Designing a minibinder for a SprT-like protein

The target is the SprT-like protein from Bacilli, possibly a single domain of it. Its binding site combines a histidine-rich region with a stretch of strands and loops bearing arginines and hydrophobic side chains.

Target sequence: MNRFSKEEKQELTDEQLQQLVEAVSATSFGKKFQHKAYFNRRLKTTGGRYHLGSHNIDFNPKVFEIYGENELIKVIKHELCHYHLHIEGKGYQHKDVDFKTLLKQTGGSRYVRPLVEQKPQSYHQYQCEKCQTLILRKRKINTQRFVCGKCRGKLVELSTHK

Starting binder, 74 residues: QEFSEEQMEEIREVVEEFADFDPDDPEVRRIIRQELQELGLSEQMIDVVIELLAQGDEVEEIMDIIRTGDIVLR

Backbone model:
């Protein structure tokens, strides 16, 4: 049932997501989804993640926001392949024949469509205090956790380049 | 350690595999480590890869760091 209005596509709730995952599991897999599904805004480029320990699944809200329900369903099918195969003790990794077969049978997508616009990116420049090596990165380095790979000296951000 | 383009592609497949799993899950961390060890990454670089995956970094950025060795964990 695709009764979502334009407004509903922008505001799918965790509860509505849970119901959708349960419906897809029942209709496309013939099996119950018995754990939790929720949105996680911290996901950047991935469409969703299956959690081996808890068996819960989180989803990138941008999948629905950008591409709508049909693309979200393809991501749901992908994560449910991991879920059902893992719980059943079968090959659940992308490289496993069981996963490839089930993904094809259910119509899930191996890869999500792009979720981040390709804009001119600012660059971040760092210099090691010890060896003076220069590092240019597209994303900020957490300098409290990461140090120079050459000499382990402290990294200091210099300026942002475009 | 330098990796051939073929080795880098094998490493990329592993990194892409685990972008779909929670790298804070101890079992996922164990599996990632084992697979990257088999491909020849040092423990130091594996630690970096796992932390970048946990931060949600893009696969391309992770692969660039593997190639260059620009950063390691404190």

All structures and binding effects here are model predictions, so experiments might show something different.

Step 1. Q: Does E51I/E61L gain or lose affinity relative to the starting design? A: It is predicted to lose affinity. The binder's helical Glu51 and Glu61 form salt bridges with target Arg145 and Arg137, respectively. Hydrophobic replacements cannot pair with those charges, a plausible cost, but the variant's placement is too uncertain to describe new contacts.

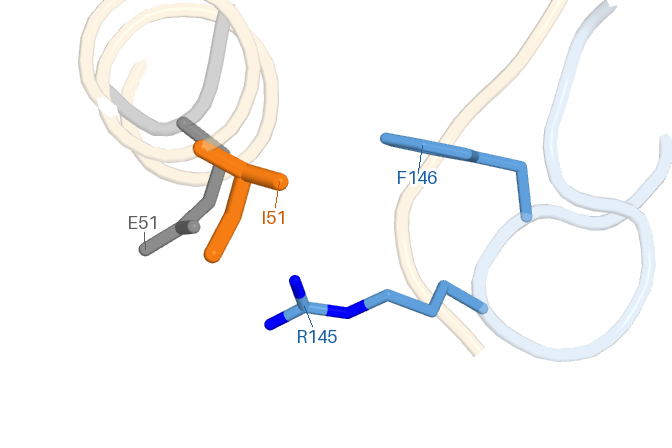
E51I beside target Arg145 and Phe146, with the old side chain gray, the new one orange and target residues blue. These views use one predicted model apiece and draw its polar contacts as dashes; only those that persist from model to model count as bonds in the text.

Step 2. Q: How does binding shift, if at all, with A19H? A: Predicted binding stays about level. In the binder's first helix, Ala19 only grazes the target, whereas histidine rests against target Thr45 and Thr46 and hydrogen-bonds to the former. These additions bring no evident benefit, and alanine stays.

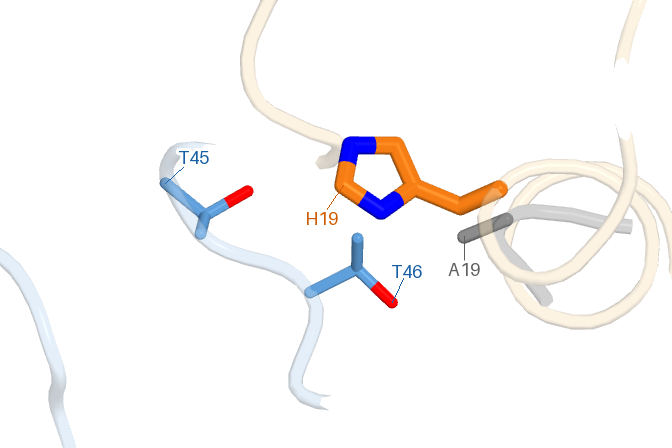
A19H with target Thr45 and Thr46.

Step 3. Q: Would adopting E35Q improve the binder? A: No, it is modelled as a lateral change and set aside. Glutamine in the second helix keeps the hydrogen bond to target Gln93 but gives up the salt bridge to target Lys95, suggesting that this charge pair is dispensable.

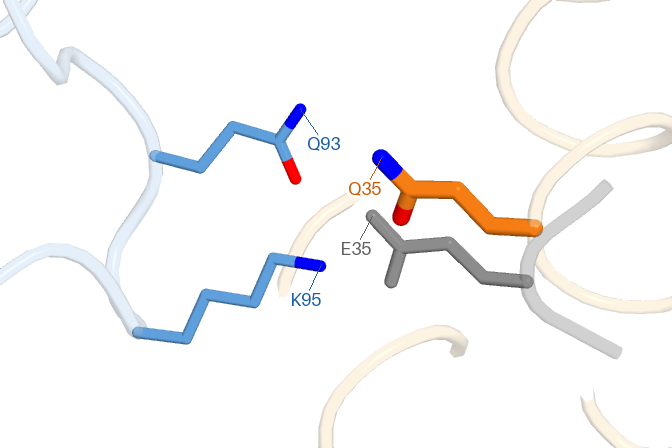
E35Q with target Gln93 and Lys95.

Step 4. Q: Does V28T give the target a stronger partner? A: No, a weaker one is predicted. Binder Val28, in the second helix, lies against target Leu52, while the similarly sized but polar threonine finds no lasting contact. The binder shifts, and its Glu17 loses its hydrogen bonds to target His94, so the hydrophobic contact may help position this region.

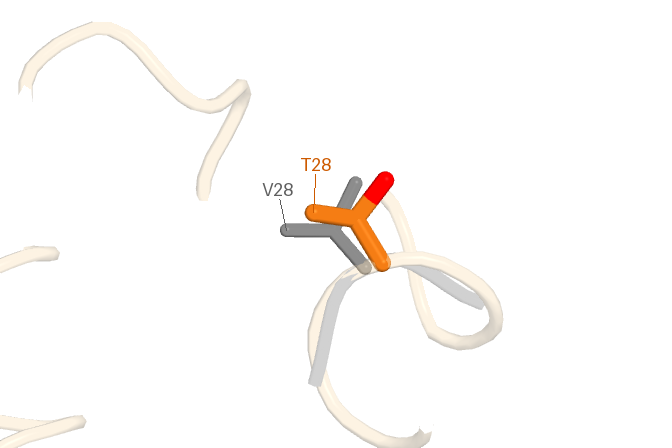
V28T, with the old binder overlaid on the new pose.

Step 5. Q: Does F21Y/D25E gain or lose affinity? A: It gains predicted affinity and becomes the best design so far. In the loop after the binder's first helix, Tyr21 preserves the ring's packing with target Tyr50, Leu52 and Tyr92 and adds a hydrogen bond to target His82. Binder Glu25, longer than aspartate, keeps the bond to target Gly53's backbone and also reaches the target's His51 and Leu52 backbone. Either mutation, or both, may be responsible.

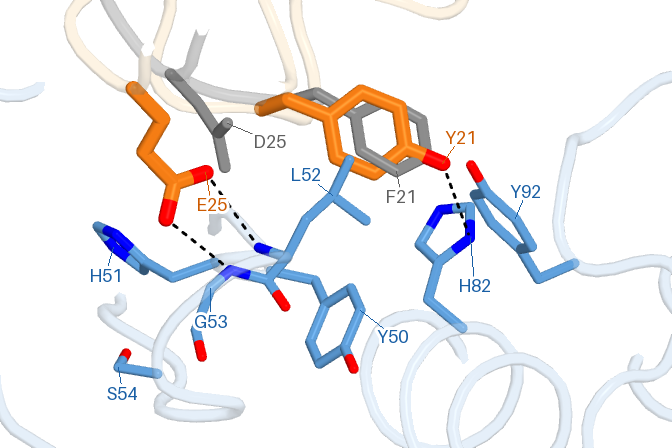
F21Y/D25E with target Tyr50, His51, Leu52, Gly53, His82 and Tyr92.

Step 6. Q: How does binding respond to V72R? A: It hardly moves in the prediction, so valine stays. Both residues pair the binder's strand with the backbone of target Val147 and touch target Gly149 and Arg152. Backbone pairing probably matters more here than the side chain, even with two positive charges now close together.

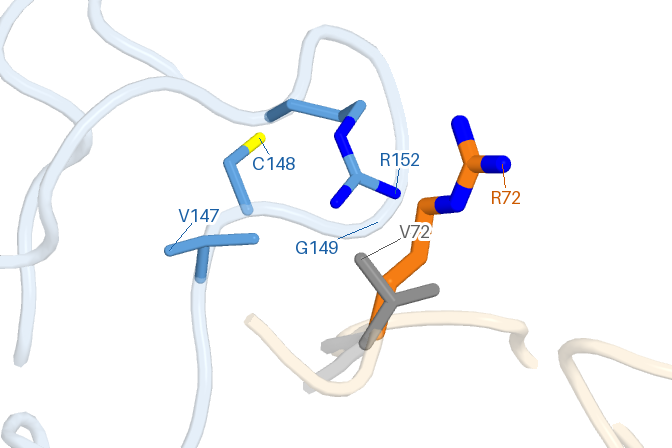
V72R with target Val147, Gly149 and Arg152.

Step 7. Q: Would E17Y/Q55D improve on the best design so far? A: No, it is a large predicted setback. Binder Glu17, in the first helix, hydrogen-bonds to target His94, but the bulky tyrosine bonds instead to the target's Glu79 and Tyr50 backbone. In the third helix, binder Asp55 trades a backbone bond with target Lys44 for one with target Arg139, plus a salt bridge to target Arg145. The binder shifts and its Asp20 loses backbone pairing with target Tyr50, which may outweigh the new contacts.

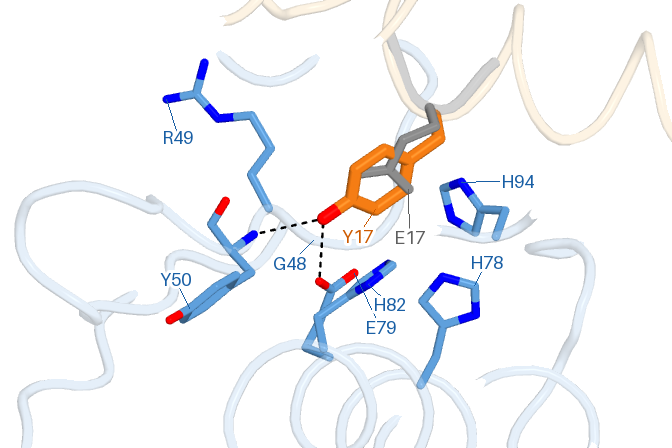
E17Y near target Tyr50, Glu79, His82 and His94, with the old binder overlaid on the new pose.

Step 8. Q: Does Q44E/D64E make a stronger partner? A: No, the model gives an equivalent one, which is not kept. Binder position 44 goes from brushing target Arg152 to forming a salt bridge with it, while position 64 loses its bridge to target Arg137. The two helical changes may cancel, or both may matter little.

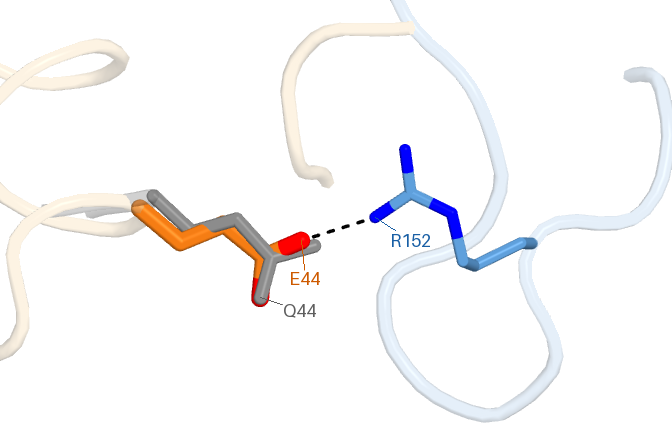
Q44E with target Arg152.

Step 9. Q: Is affinity gained or lost with D22I? A: Predicted affinity falls sharply. Isoleucine in this binder loop still touches target Arg49 and His51, but cannot form aspartate's salt bridge to the arginine. Nearby binder Glu25 also loses contacts, suggesting that aspartate both pairs a charge and steadies the loop.

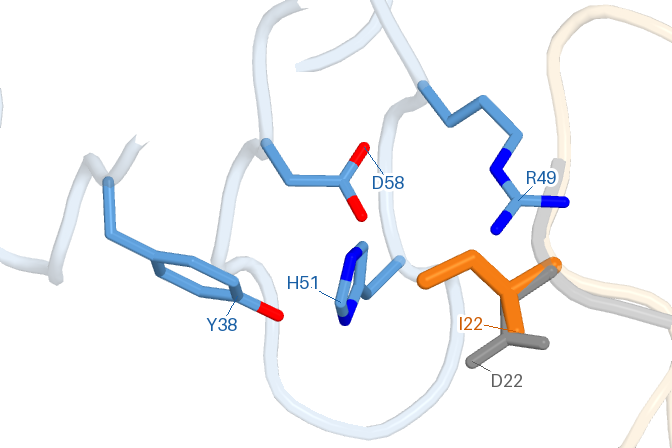
D22I with target Arg49 and His51.

Step 10. Q: Which way, if either, does A19E move binding? A: Upward in the prediction, and the mutation is carried forward. Like alanine, glutamate only skims target Thr46 and Arg49, now also Thr45, while distant binder Arg74 gains packing with target Arg145. These contacts do not readily explain the gain.

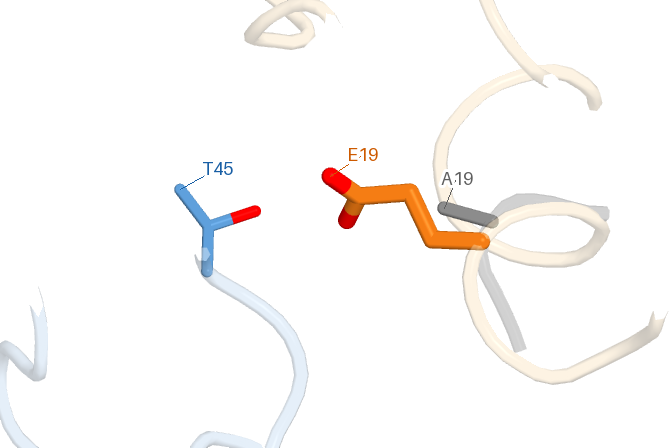
A19E with target Thr45.

Step 11. Q: Would V72R improve this updated design? A: No, it is again a lateral change in the model and is left out. The strand still pairs with target Val147. Arginine adds a hydrogen bond to target Gly149's backbone, but binder Leu73 loses one to target Arg152, possibly an even trade.

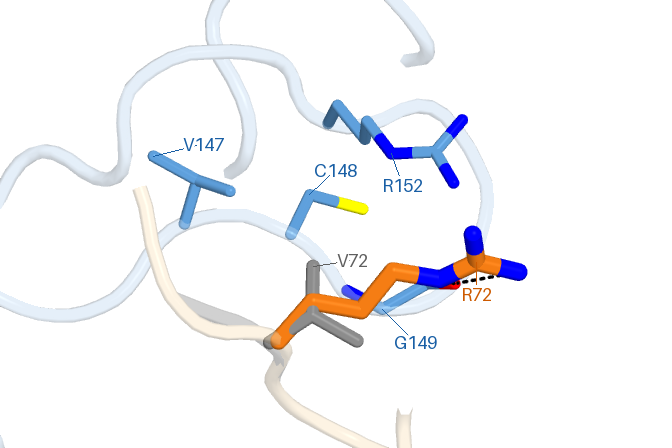
V72R beside target Val147, Cys148, Gly149 and Arg152.

Step 12. Q: Does D22S/D70A offer the target a stronger partner? A: No, it is expected to be weaker. Binder Ser22 loses the salt bridge to target Arg49 and scarcely reaches it. Binder Ala70 keeps its backbone bond to target Gly149 but loses a bridge to target Arg137, as does binder Asp64. Removing these loop charges probably hurts, though their effects cannot be separated.

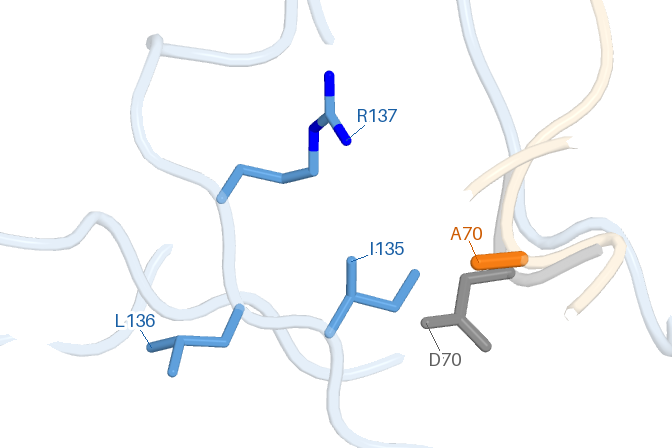
D70A with target Ile135, Leu136 and Arg137.

Step 13. Q: Does E17Q/D20Y gain or lose affinity? A: It loses a great deal of predicted affinity. Binder Gln17 bonds to target Gln93 and retains the bond to target His94's backbone, but not to its side chain. Binder Tyr20 keeps backbone pairing with target Tyr50, yet gives up aspartate's hydrogen bonds to target His78, His82 and His94, mostly for packing. The histidines seem to prefer acidic partners, although neither mutation is isolated.

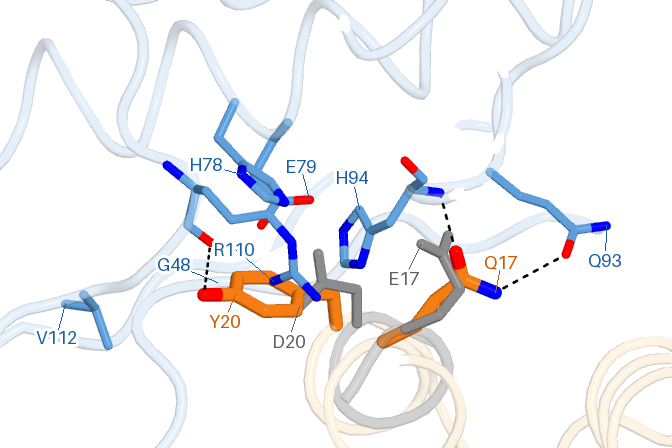
E17Q/D20Y with target His78, Glu79, Gln93, His94 and Arg110.

Step 14. Q: How does binding shift, if at all, with I65N/R74K? A: Computed binding is about unchanged, and neither mutation is kept. In the fourth helix, binder Asn65 largely gives up isoleucine's packing with target Arg137. At the binder's tip, Lys74 preserves the backbone bond to target Arg145 and contact with target Val147, which may be enough.

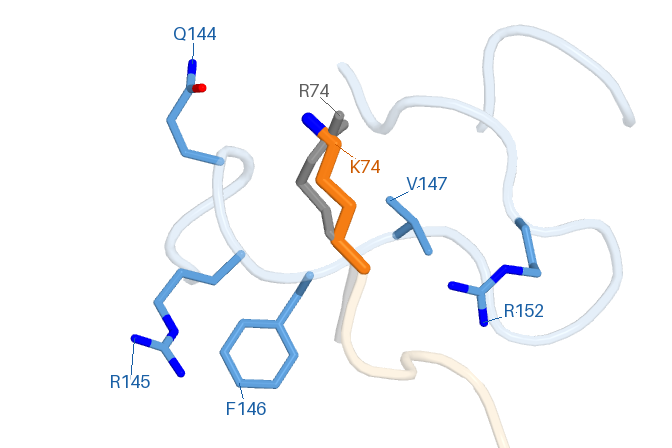
R74K with target Gln144, Arg145 and Val147.

Step 15. Q: Would switching to I31M/E35Q be an improvement? A: Yes, a predicted improvement, making it the best design so far. In the second helix, binder Ile31 barely reaches the target, whereas flexible methionine settles against target Tyr92. Binder Gln35 again keeps its bond to target Gln93 without the bridge to target Lys95. E35Q alone is neutral in step 3, which points toward methionine, though that comparison uses an earlier design.

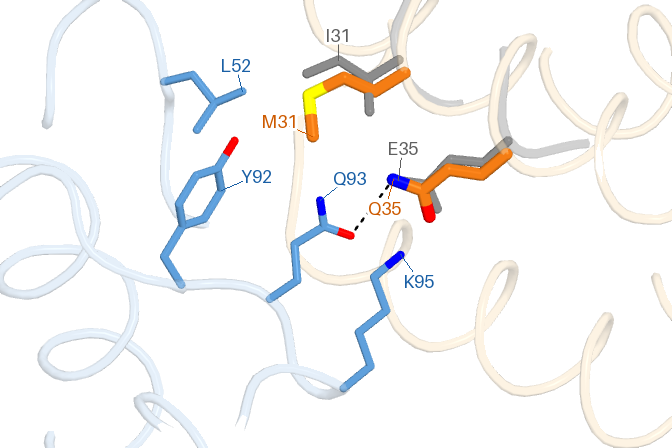
I31M/E35Q with target Leu52, Tyr92, Gln93 and Lys95.

Step 16. Q: Does E17V give the target a stronger partner? A: No, a far weaker one is predicted. Valine still touches target Gln93 and His94 but loses glutamate's hydrogen bonds to the histidine's side chain and backbone. This lone mutation suggests that packing cannot replace those bonds.

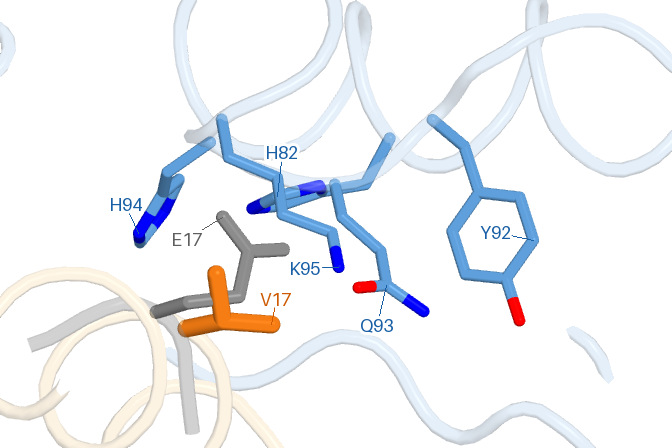
E17V with target Gln93 and His94.

Step 17. Q: Is affinity gained or lost with E17L/E25D? A: Much is lost in the prediction. Binder Leu17 touches target Gln93 but no longer holds target His94. The shorter binder Asp25 keeps its bond to target Gly53 while losing target His51 and Leu52. The result fits the other losses at position 17, though both mutations may contribute.

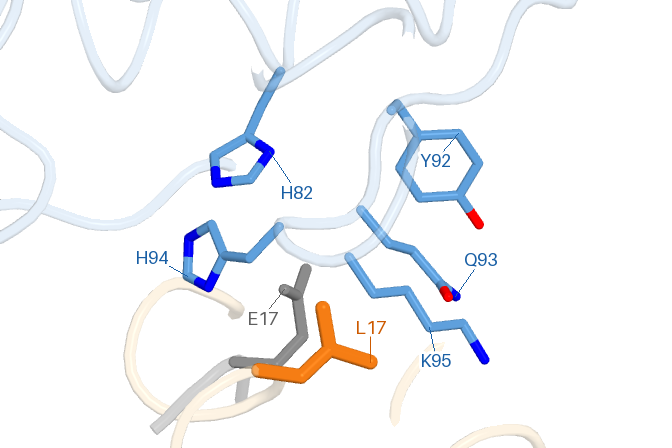
E17L with target Tyr92, Gln93 and His94.

The best design overall comes from step 15 and carries A19E/F21Y/D25E/I31M/E35Q. It is predicted to bind far better than the start, with a confidently modelled interface.

Final binder: QEFSEEQMEEIREVVEEFEDYDPDEPEVRRMIRQQLQELGLSEQMIDVVIELLAQGDEVEEIMDIIRTGDIVLR

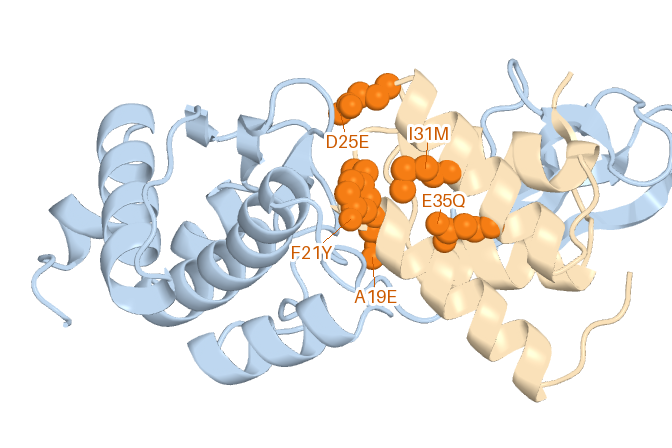
The final complex, with the target pale blue, the binder pale orange and side chains that differ from the start as orange spheres.

What does this target want from a binder? The predictions favor acidic side chains at binder positions 17 and 20 to hydrogen-bond with the target's histidines, and aspartate at 22 to pair with target Arg49. Around them, they favor binder Tyr21 together with Glu25, hydrophobic Val28 against target Leu52, and probably Met31 against target Tyr92. Binder Glu19 helps for unclear reasons.

Across the rest of the site, the favored design keeps binder Glu51, Glu61 and Asp70 facing the target's Arg145 and Arg137, packs hydrophobic residues around target Phe146, and pairs its strand with the target's backbone. Binder positions 35, 72 and 74 appear tolerant of the replacements tried. The predictions argue against replacing binder Glu17 or Asp22, making position 28 polar, or trading the hydrogen bonds and salt bridges of acidic residues for hydrophobic bulk.